Scientist: The target is an ImmA/IrrE family metallo-endopeptidase from Bacteroidales.

Target sequence: MFTRRTATKIKNGRVSNKNRNIETSNYWNTSQDEIQIDIENPGKGYKHFLKKRDIKQFLEILPNREEIDVMFDAVLLASGDYYTDGWYQNGVIAICAWEKEMRKEYSLGYFKAHKSIFDRLGVKSQVKKDYVICDFTENQIKAYLLLHIFLHELGHHHDRINTKSRRIARGENYAESYAFKYEEIIWNKYFEYFSF

Starting minibinder: GERSPETEERIEQIEETLEQLEEIQDELMDALGELNEKRFNDPELLFAPMSPEAAAVYAELTPVVKRMRVLRAEAFALRQQ

A model of the two together, with the target as the first chain:
């Protein structure tokens, strides 16, 4: 599979923490007055097309903030990964750095499932036998990362807040449905706010 | 122990308080799940206006979460001493 996967350590609806060296500060062991926006090194072959300013602006256009702001700790512009465009973990939404070449290879299934947003954004695609090559402009990368990837991870967050304590979260299907519905609602406002 | 007795006692107090706050958080989140179940399981209702009852629960949840974060930060700082 050559496509993006949500790297949220959610398997079958359960959230898991990453095992990391805990000697350093993190979002769960430091005091914070507001949602933090941090940047990791993008890694070799990757670049952060999104900036902190873009995240701040995007958060300003989201409706129903009281449903999401609770337990929402941080947005992380995370290191790039070939298989993962974003992830969610316990109040942290991460958006991964994008390939410098601005090109993605998707499975036929992933492309088909996301064709509507790719077409609407005007993403150039080349359908091959077993995969699809998509070439993005910088503005298309930003829009896709915010209007789909970010909203997908926000869907996991929303799912977490609204899942009873002994229940398993709804999972990936919920997060995708949340993203597609949410982007429909804010599409025009996004392009008015981010228009150049 | 080798760590100050006052520091050990404060950490234990924080951990006990956090356990109590986590139970309150779980109860409030369970209430949200109940109040929003129909809305969040129907795509047509997903972004409908929040009920006053749900809004009240979110408002009650916010200070609990903020207090827990302050306590976690304090405990982390004490463990670094």
């Amino acid at each position: 599979m050559f496509t993006r996967r949500t790297a949220t350590k959610i398997k079958n609806g359960r959230v898991s923490n990453k095992n990391r060296n805990i000697e350093t500060s993190n979002y769960w062991n430091t005091s914070q007055d507001e949602i933090q926006i941090d940047i990791e090194n993008p890694g070799k072959g990757y670049k952060h097309f999104l900036k902190k300013r873009d995240i701040k602006q995007f958060l300003e256009i989201l409706p129903n903030r009281e449903e999401i702001d609770v337990m929402f700790d941080a947005v992380l512009l995370a290191s790039g990964d070939y298989y993962t465009d974003g992830w969610y973990q316990n109040g942290v939404i991460a958006i991964c750095a994008w390939e410098k070449e601005m090109r993605k290879e998707y499975s036929l299934g992933y492309f088909k499932a996301h064709k509507s947003i790719f077409d609407r954004l005007g993403v150039k695609s080349q359908v091959k036998k077993d995969y699809v090559i998509c070439d993005f402009t910088e503005n298309q990368i930003k829009a896709y990362l915010l209007l789909h990837i970010f909203l997908h991870e926000l869907g996991h967050h929303h799912d977490r807040i609204n899942t009873k304590s002994r229940r398993i979260a709804r999972g990936e299907n919920y997060a995708e449905s949340y993203a597609f519905k949410y982007e429909e609602i804010i599409w025009n406002k996004y392009f008015e706010y981010f228009s150049f | 122990g080798e760590r100050s007795p006052e520091t050990e006692e404060r950490i234990e107090q924080i951990e006990e308080t956090l356990e109590q706050l986590e139970e309150i958080q779980d109860e409030l989140m369970d209430a949200l799940g109940e109040l929003n179940e129909k809305r969040f399981n129907d795509p047509e209702l997903l972004f409908a206006p929040m009920s006053p009852e749900a809004a009240a629960v979110y408002a009650e949840l916010t200070p609990v979460v903020k207090r827990m974060r302050v306590l976690r930060a304090e405990a982390f700082a004490l463990r670094q001493q």

Colleague: All the structures and outcomes we discuss are computed predictions, not measurements.

Scientist: With the starting binder as the reference, what does p.Arg69Thr do in its second helix?

Colleague: The modelled interaction gets much weaker. Arg69 forms a salt bridge with target Asp73, which short, neutral threonine cannot replace, and the mutant has no reliable placement on the target.

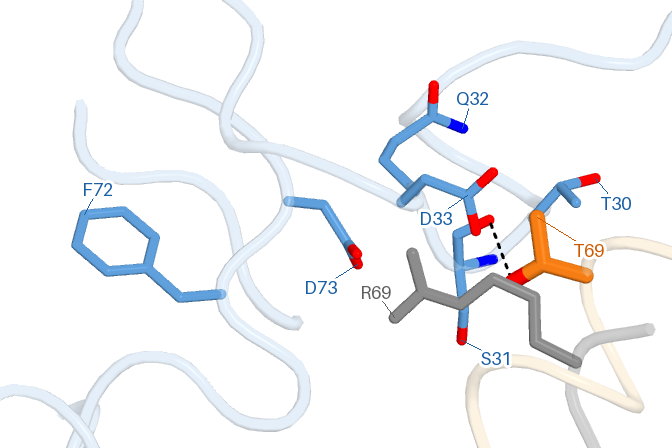
Binder p.Arg69Thr near target Ser31 and Asp73, with the old side chain gray, the new one orange and target residues blue. Only one of the repeated predictions is pictured each time, with dashes for its possible hydrogen bonds; the text counts only contacts that most of the models share.

Scientist: What about p.Leu46Glu in the binder's loop, together with p.Val65Ile in helix 2?

Colleague: The pair is predicted to bind far worse. Leu46 originally rests against target Tyr178, and Val65 against target Met71. A charge beside the aromatic ring may be costly, but the docking is uncertain and neither mutation is isolated.

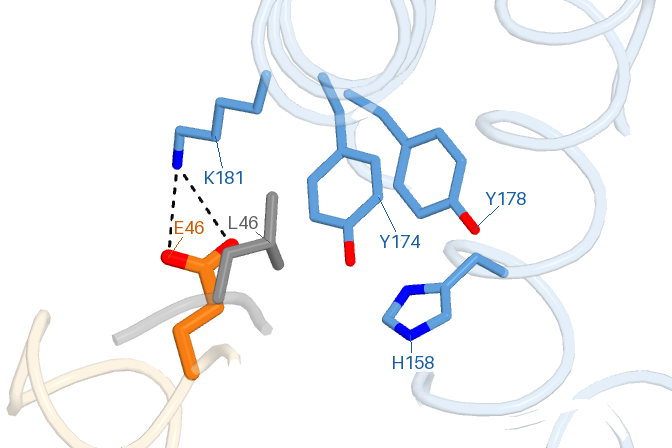
Binder p.Leu46Glu near target Tyr174, Tyr178 and Lys181.

Scientist: And p.Tyr58Phe in helix 2?

Colleague: It is computed to be unfavorable. The ring still touches target Glu67 and Val70 and adds Ile161, but the hydrogen bond to target Asn162 disappears, suggesting that the hydroxyl matters here.

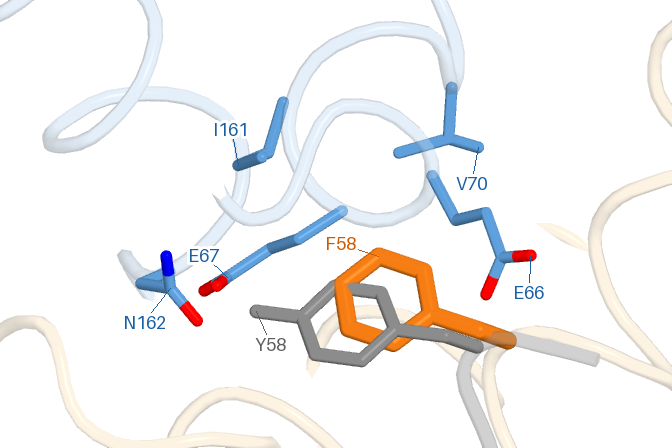
Binder p.Tyr58Phe near target Glu67, Val70 and Asn162.

Scientist: How does p.Leu46Gly fare?

Colleague: This mutant is expected to be a weaker binder. Glycine gives up the packing against target Tyr178 and may also loosen the loop.

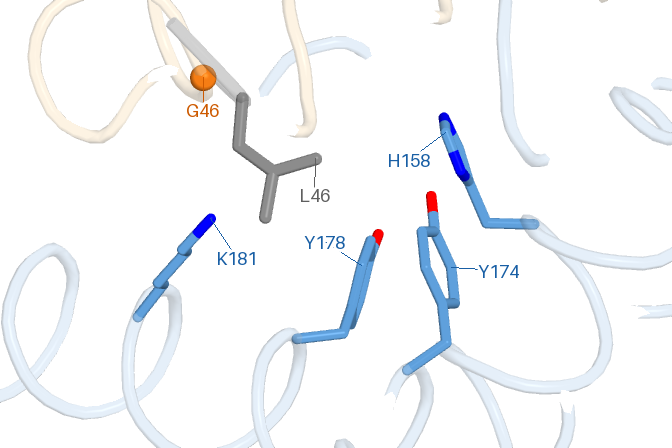
Binder p.Leu46Gly near target Tyr174 and Tyr178.

Scientist: What happens with p.Arg69Leu?

Colleague: It is predicted to destabilize the complex greatly. Hydrophobic leucine offers no charge to pair with target Asp73, and no dependable bound arrangement emerges.

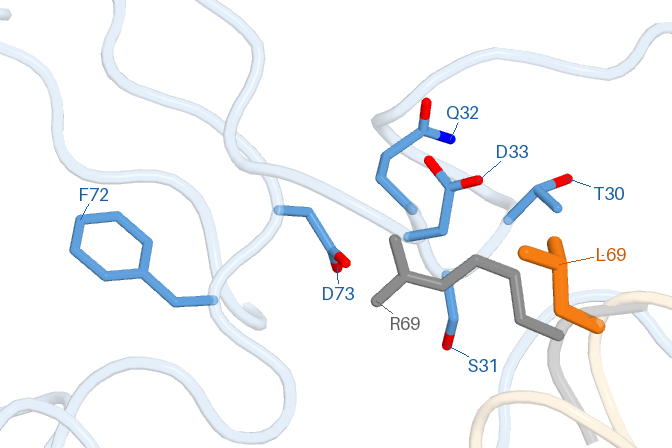
Binder p.Arg69Leu near target Ser31 and Asp73.

Scientist: And p.Phe47Ala in the loop?

Colleague: The modelled interaction gets stronger, and this becomes the reference. Phenylalanine lies against target Tyr178, Lys181, Tyr182 and Ile185. Alanine keeps only Tyr182 of those, but its backbone hydrogen-bonds to target Asn64, while binder Leu46 reaches target Ser177. Less bulk may let the loop settle more closely.

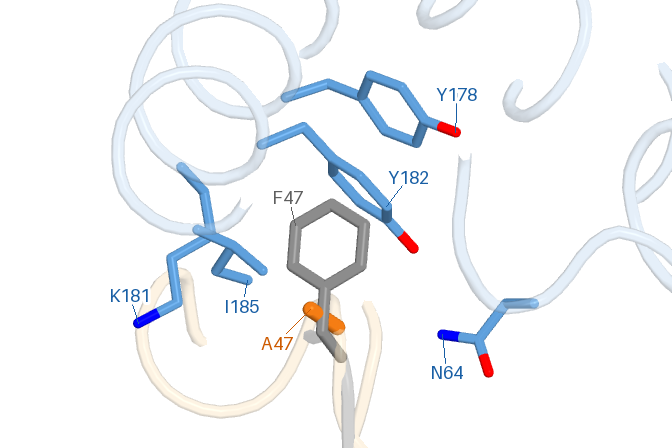
Binder p.Phe47Ala near target Asn64, Tyr182 and Ile185.

Scientist: What does p.Arg69Asn do on that background?

Colleague: The mutant is predicted to bind worse. Asparagine touches target Ser31 in place of the salt bridge to Asp73, so polarity alone seems insufficient. Binder Leu46 and Phe76 also lose contact with target Lys181 and Asn29, respectively.

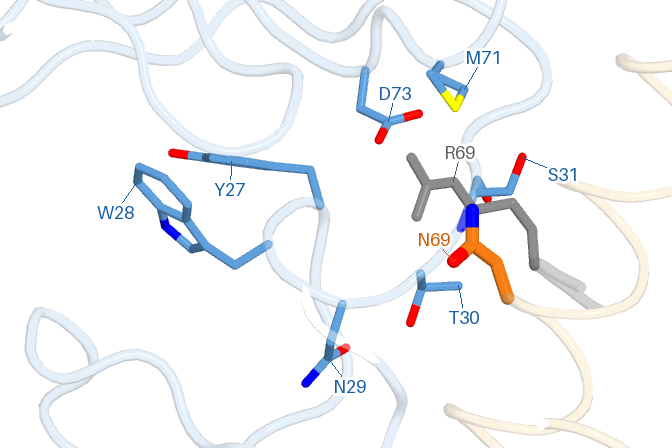
Binder p.Arg69Asn near target Asn29, Ser31 and Asp73.

Scientist: How about p.Met29Gln in helix 1?

Colleague: It is predicted to stabilize the complex and is carried forward. Methionine sits against target Met71 and Ile161. Glutamine retains the Met71 contact and hydrogen-bonds to the target backbone at Arg160 and Ile161. Its amide probably satisfies polar groups that methionine leaves unpaired.

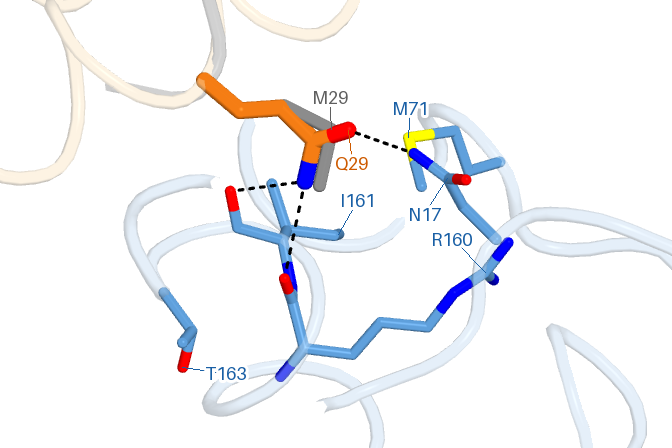
Binder p.Met29Gln near target Met71, Arg160 and Ile161.

Scientist: Back in the loop, what about p.Ala47Met?

Colleague: The modelled interaction gets weaker. Methionine touches target Tyr182 and Ile185, but the backbone bond to target Asn64 goes. Binder Glu44 loses its salt bridge to target Lys181, and binder Leu46 leaves target Tyr174. A new contact between binder Arg72 and target Trp28 apparently cannot compensate.

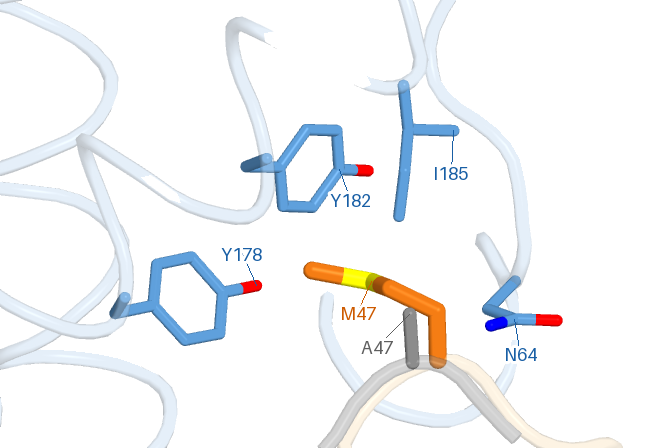
Binder p.Ala47Met near target Asn64, Tyr182 and Ile185.

Scientist: And p.Ala47Asn?

Colleague: That is computed to be unfavorable. Asparagine meets target Ile185 but gives up Asn64 and Tyr182. Like phenylalanine and methionine, it may be too large to let the backbone hydrogen bond form.

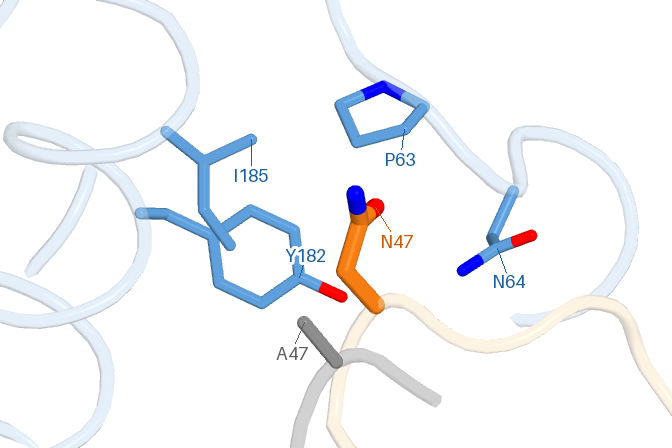
Binder p.Ala47Asn near target Asn64, Tyr182 and Ile185.

Scientist: What follows from p.Leu61Pro in helix 2?

Colleague: A much weaker binder is expected. Leu61 contacts target Val70, whereas the mutant cannot be placed with confidence. Proline lacks a backbone amide hydrogen and probably distorts the helix.

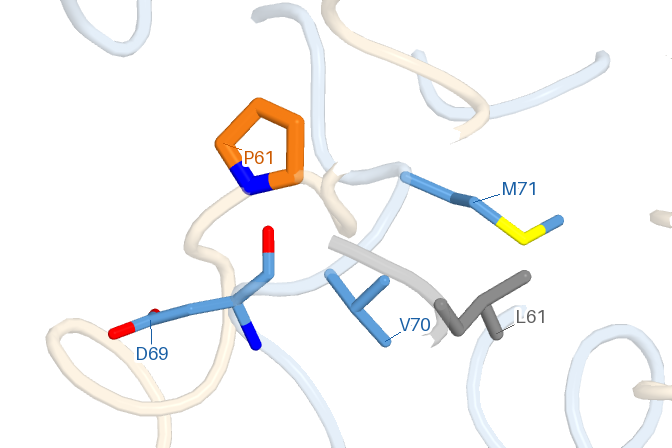
Binder p.Leu61Pro, laid onto the earlier design's pose, near target Val70 and Met71.

Scientist: What if helix 1 carries both p.Gln25Val and p.Arg39Ala?

Colleague: Together they are predicted to destabilize the complex. Gln25 only grazes target Met71, while Arg39 forms a salt bridge with target Glu67, and neither replacement holds a contact. Binder Asn41 also loses its hydrogen bond to target Arg170, and binder Phe76 leaves target Thr24. The lost bridge is a plausible cause, though the pair cannot establish that.

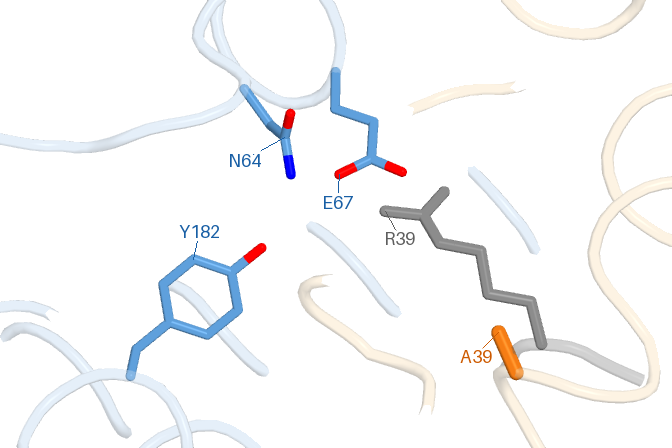
Binder p.Arg39Ala near target Asn64 and Glu67.

Scientist: And p.Arg39Tyr alone?

Colleague: It is predicted to bind worse. Tyrosine finds no lasting partner, and the links to target Glu67 and Arg170 vanish again. Binder Glu22 and Asp26 gain salt bridges to target Arg20 and Lys18, but these seem not to make up for the losses.

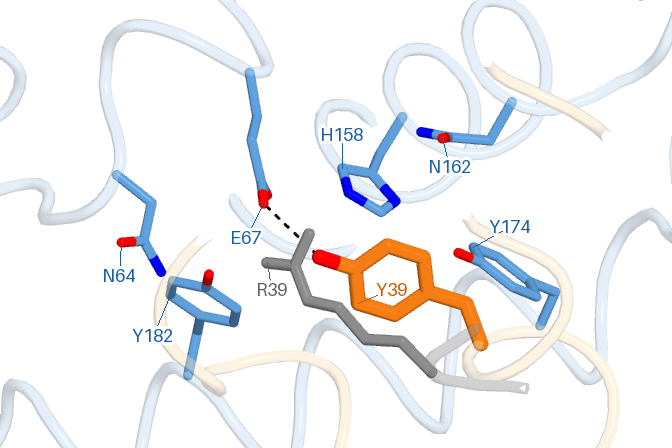
Binder p.Arg39Tyr near target Glu67 and Tyr182.

Scientist: Next door, what does p.Phe40His do?

Colleague: It is computed to be favorable and joins the reference. Phenylalanine nestles against target His158, Asn162 and Tyr174. Histidine contacts target Asn162, Thr163, Arg170 and Tyr174, and hydrogen-bonds to Asp159 and the Asn162 backbone. A smaller, polar ring may suit this partly polar pocket.

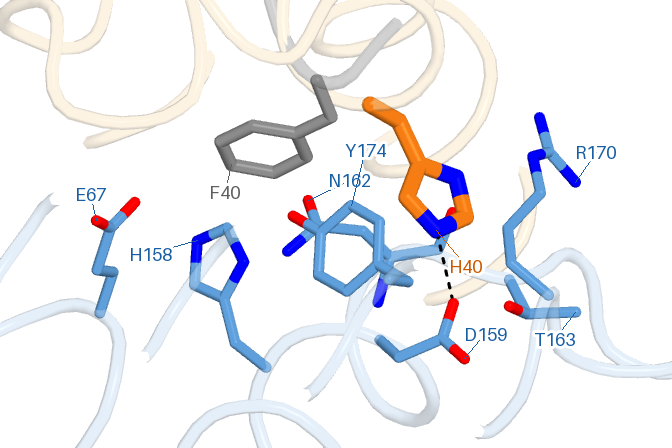
Binder p.Phe40His near target Asp159, Asn162, Arg170 and Tyr174.

Scientist: How does p.Thr62Val in helix 2 compare?

Colleague: This mutant is expected to be a stronger binder and becomes the reference. Threonine merely brushes target Val70, whereas similarly shaped, nonpolar valine packs against it. Binder Tyr58 also gains hydrogen bonds to the target backbone at Glu66, Glu67 and Asp69, so part of the benefit may be indirect.

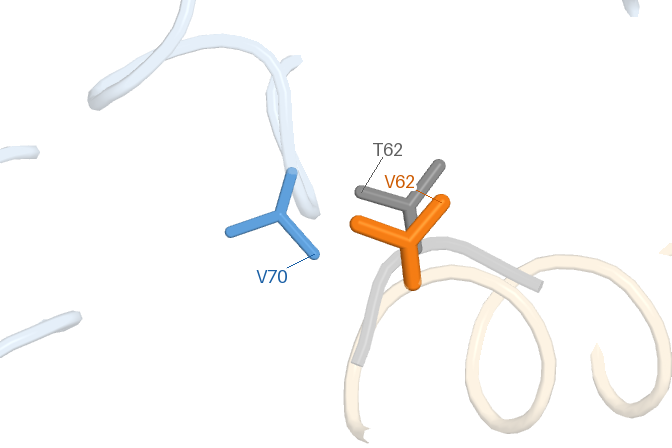
Binder p.Thr62Val beside target Val70.

Scientist: What about p.His40Leu combined with p.Tyr58His?

Colleague: The combination is predicted to bind better, and both are kept. Leu40 gives up histidine's hydrogen bonds and fits against target His158, Asn162, Arg170 and Tyr174. His58 stays against target Glu67 and Val70, retaining only the backbone bond to Glu67. Binder Gln29 regains contacts with target Met71 and Ile161. These exchanges don't clearly explain the gain, and neither mutation can take sole credit.

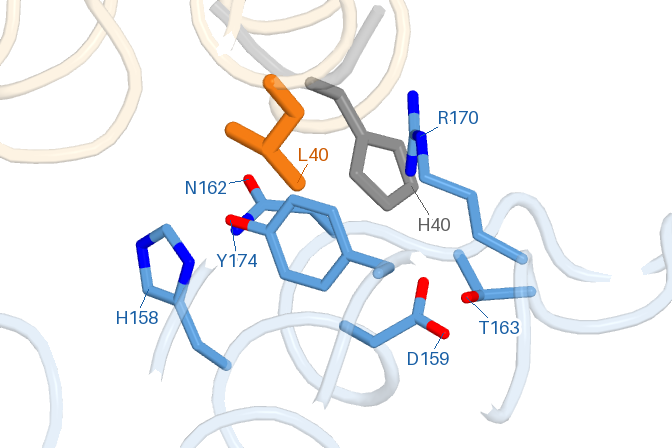
Binder p.His40Leu near target His158, Asn162, Arg170 and Tyr174.

Scientist: And p.Arg69Phe?

Colleague: The modelled interaction gets weaker. The ring lies along target Thr30, Ser31, Gln32 and Asp33, but loses arginine's salt bridge to Asp73 and hydrogen bond to the target's Tyr27 backbone. Binder Asp30 also stops hydrogen-bonding to target Ser165. Added packing seems a poor trade for these polar links.

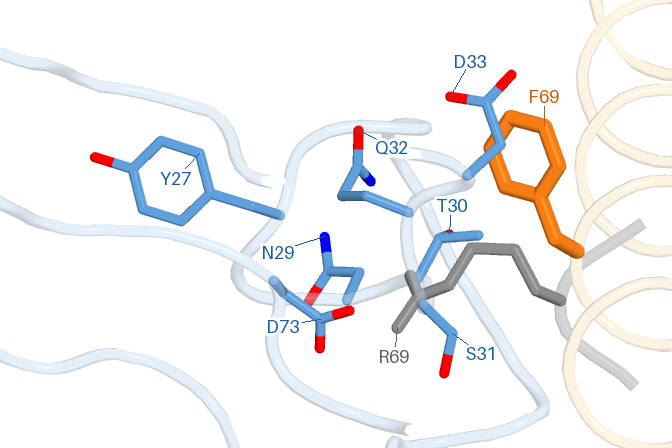
Binder p.Arg69Phe near target Tyr27, Ser31 and Asp73.

Scientist: What does p.Leu28Val do in helix 1?

Colleague: Predicted binding is essentially unchanged, so the reference stays. Neither side chain consistently touches the target, which probably explains the tolerance, although binder Leu61 picks up target Met71.

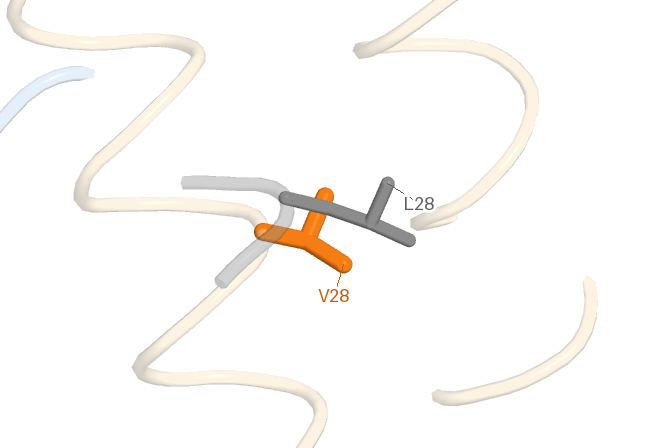
Binder p.Leu28Val, with no target residue close enough to be drawn.

Scientist: Which design comes out best overall?

Colleague: The one carrying p.Met29Gln, p.Phe40Leu, p.Phe47Ala, p.Tyr58His and p.Thr62Val. It is predicted to bind far better than the start, with a confidently modelled interface.

Final sequence: GERSPETEERIEQIEETLEQLEEIQDELQDALGELNEKRLNDPELLAAPMSPEAAAVHAELVPVVKRMRVLRAEAFALRQQ

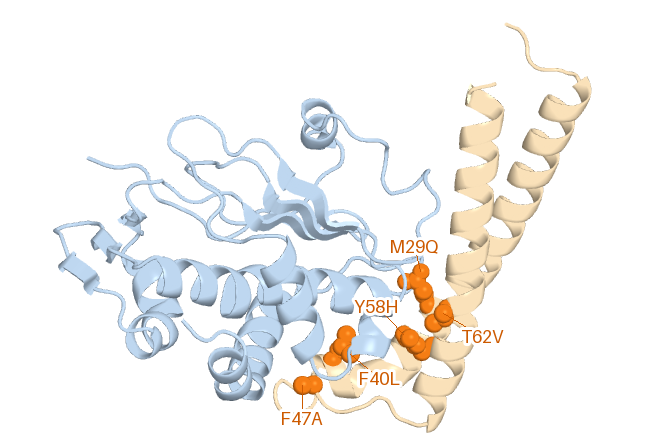
The final complex, with the target pale blue, the binder pale orange and side chains that differ from the start as orange spheres.

Scientist: So what does this target want from a binder?

Colleague: The predictions favor arginines at binder positions 69 and 39, facing target Asp73 and Glu67. Around target Val70 and Met71, they favor a nonpolar helix face of Leu61, Val62 and Val65, with binder Gln29 bonding to the target backbone nearby. In the binder's loop, they favor Leu46 against the target's tyrosines and a small Ala47 whose backbone reaches target Asn64.

At binder position 40, histidine is favored over phenylalanine, and leucine does better still when paired with His58. Position 58 seems to suit a ring that can hydrogen-bond. The predictions argue against replacing either arginine, stripping Leu46 of its side chain, enlarging Ala47 or putting proline at position 61.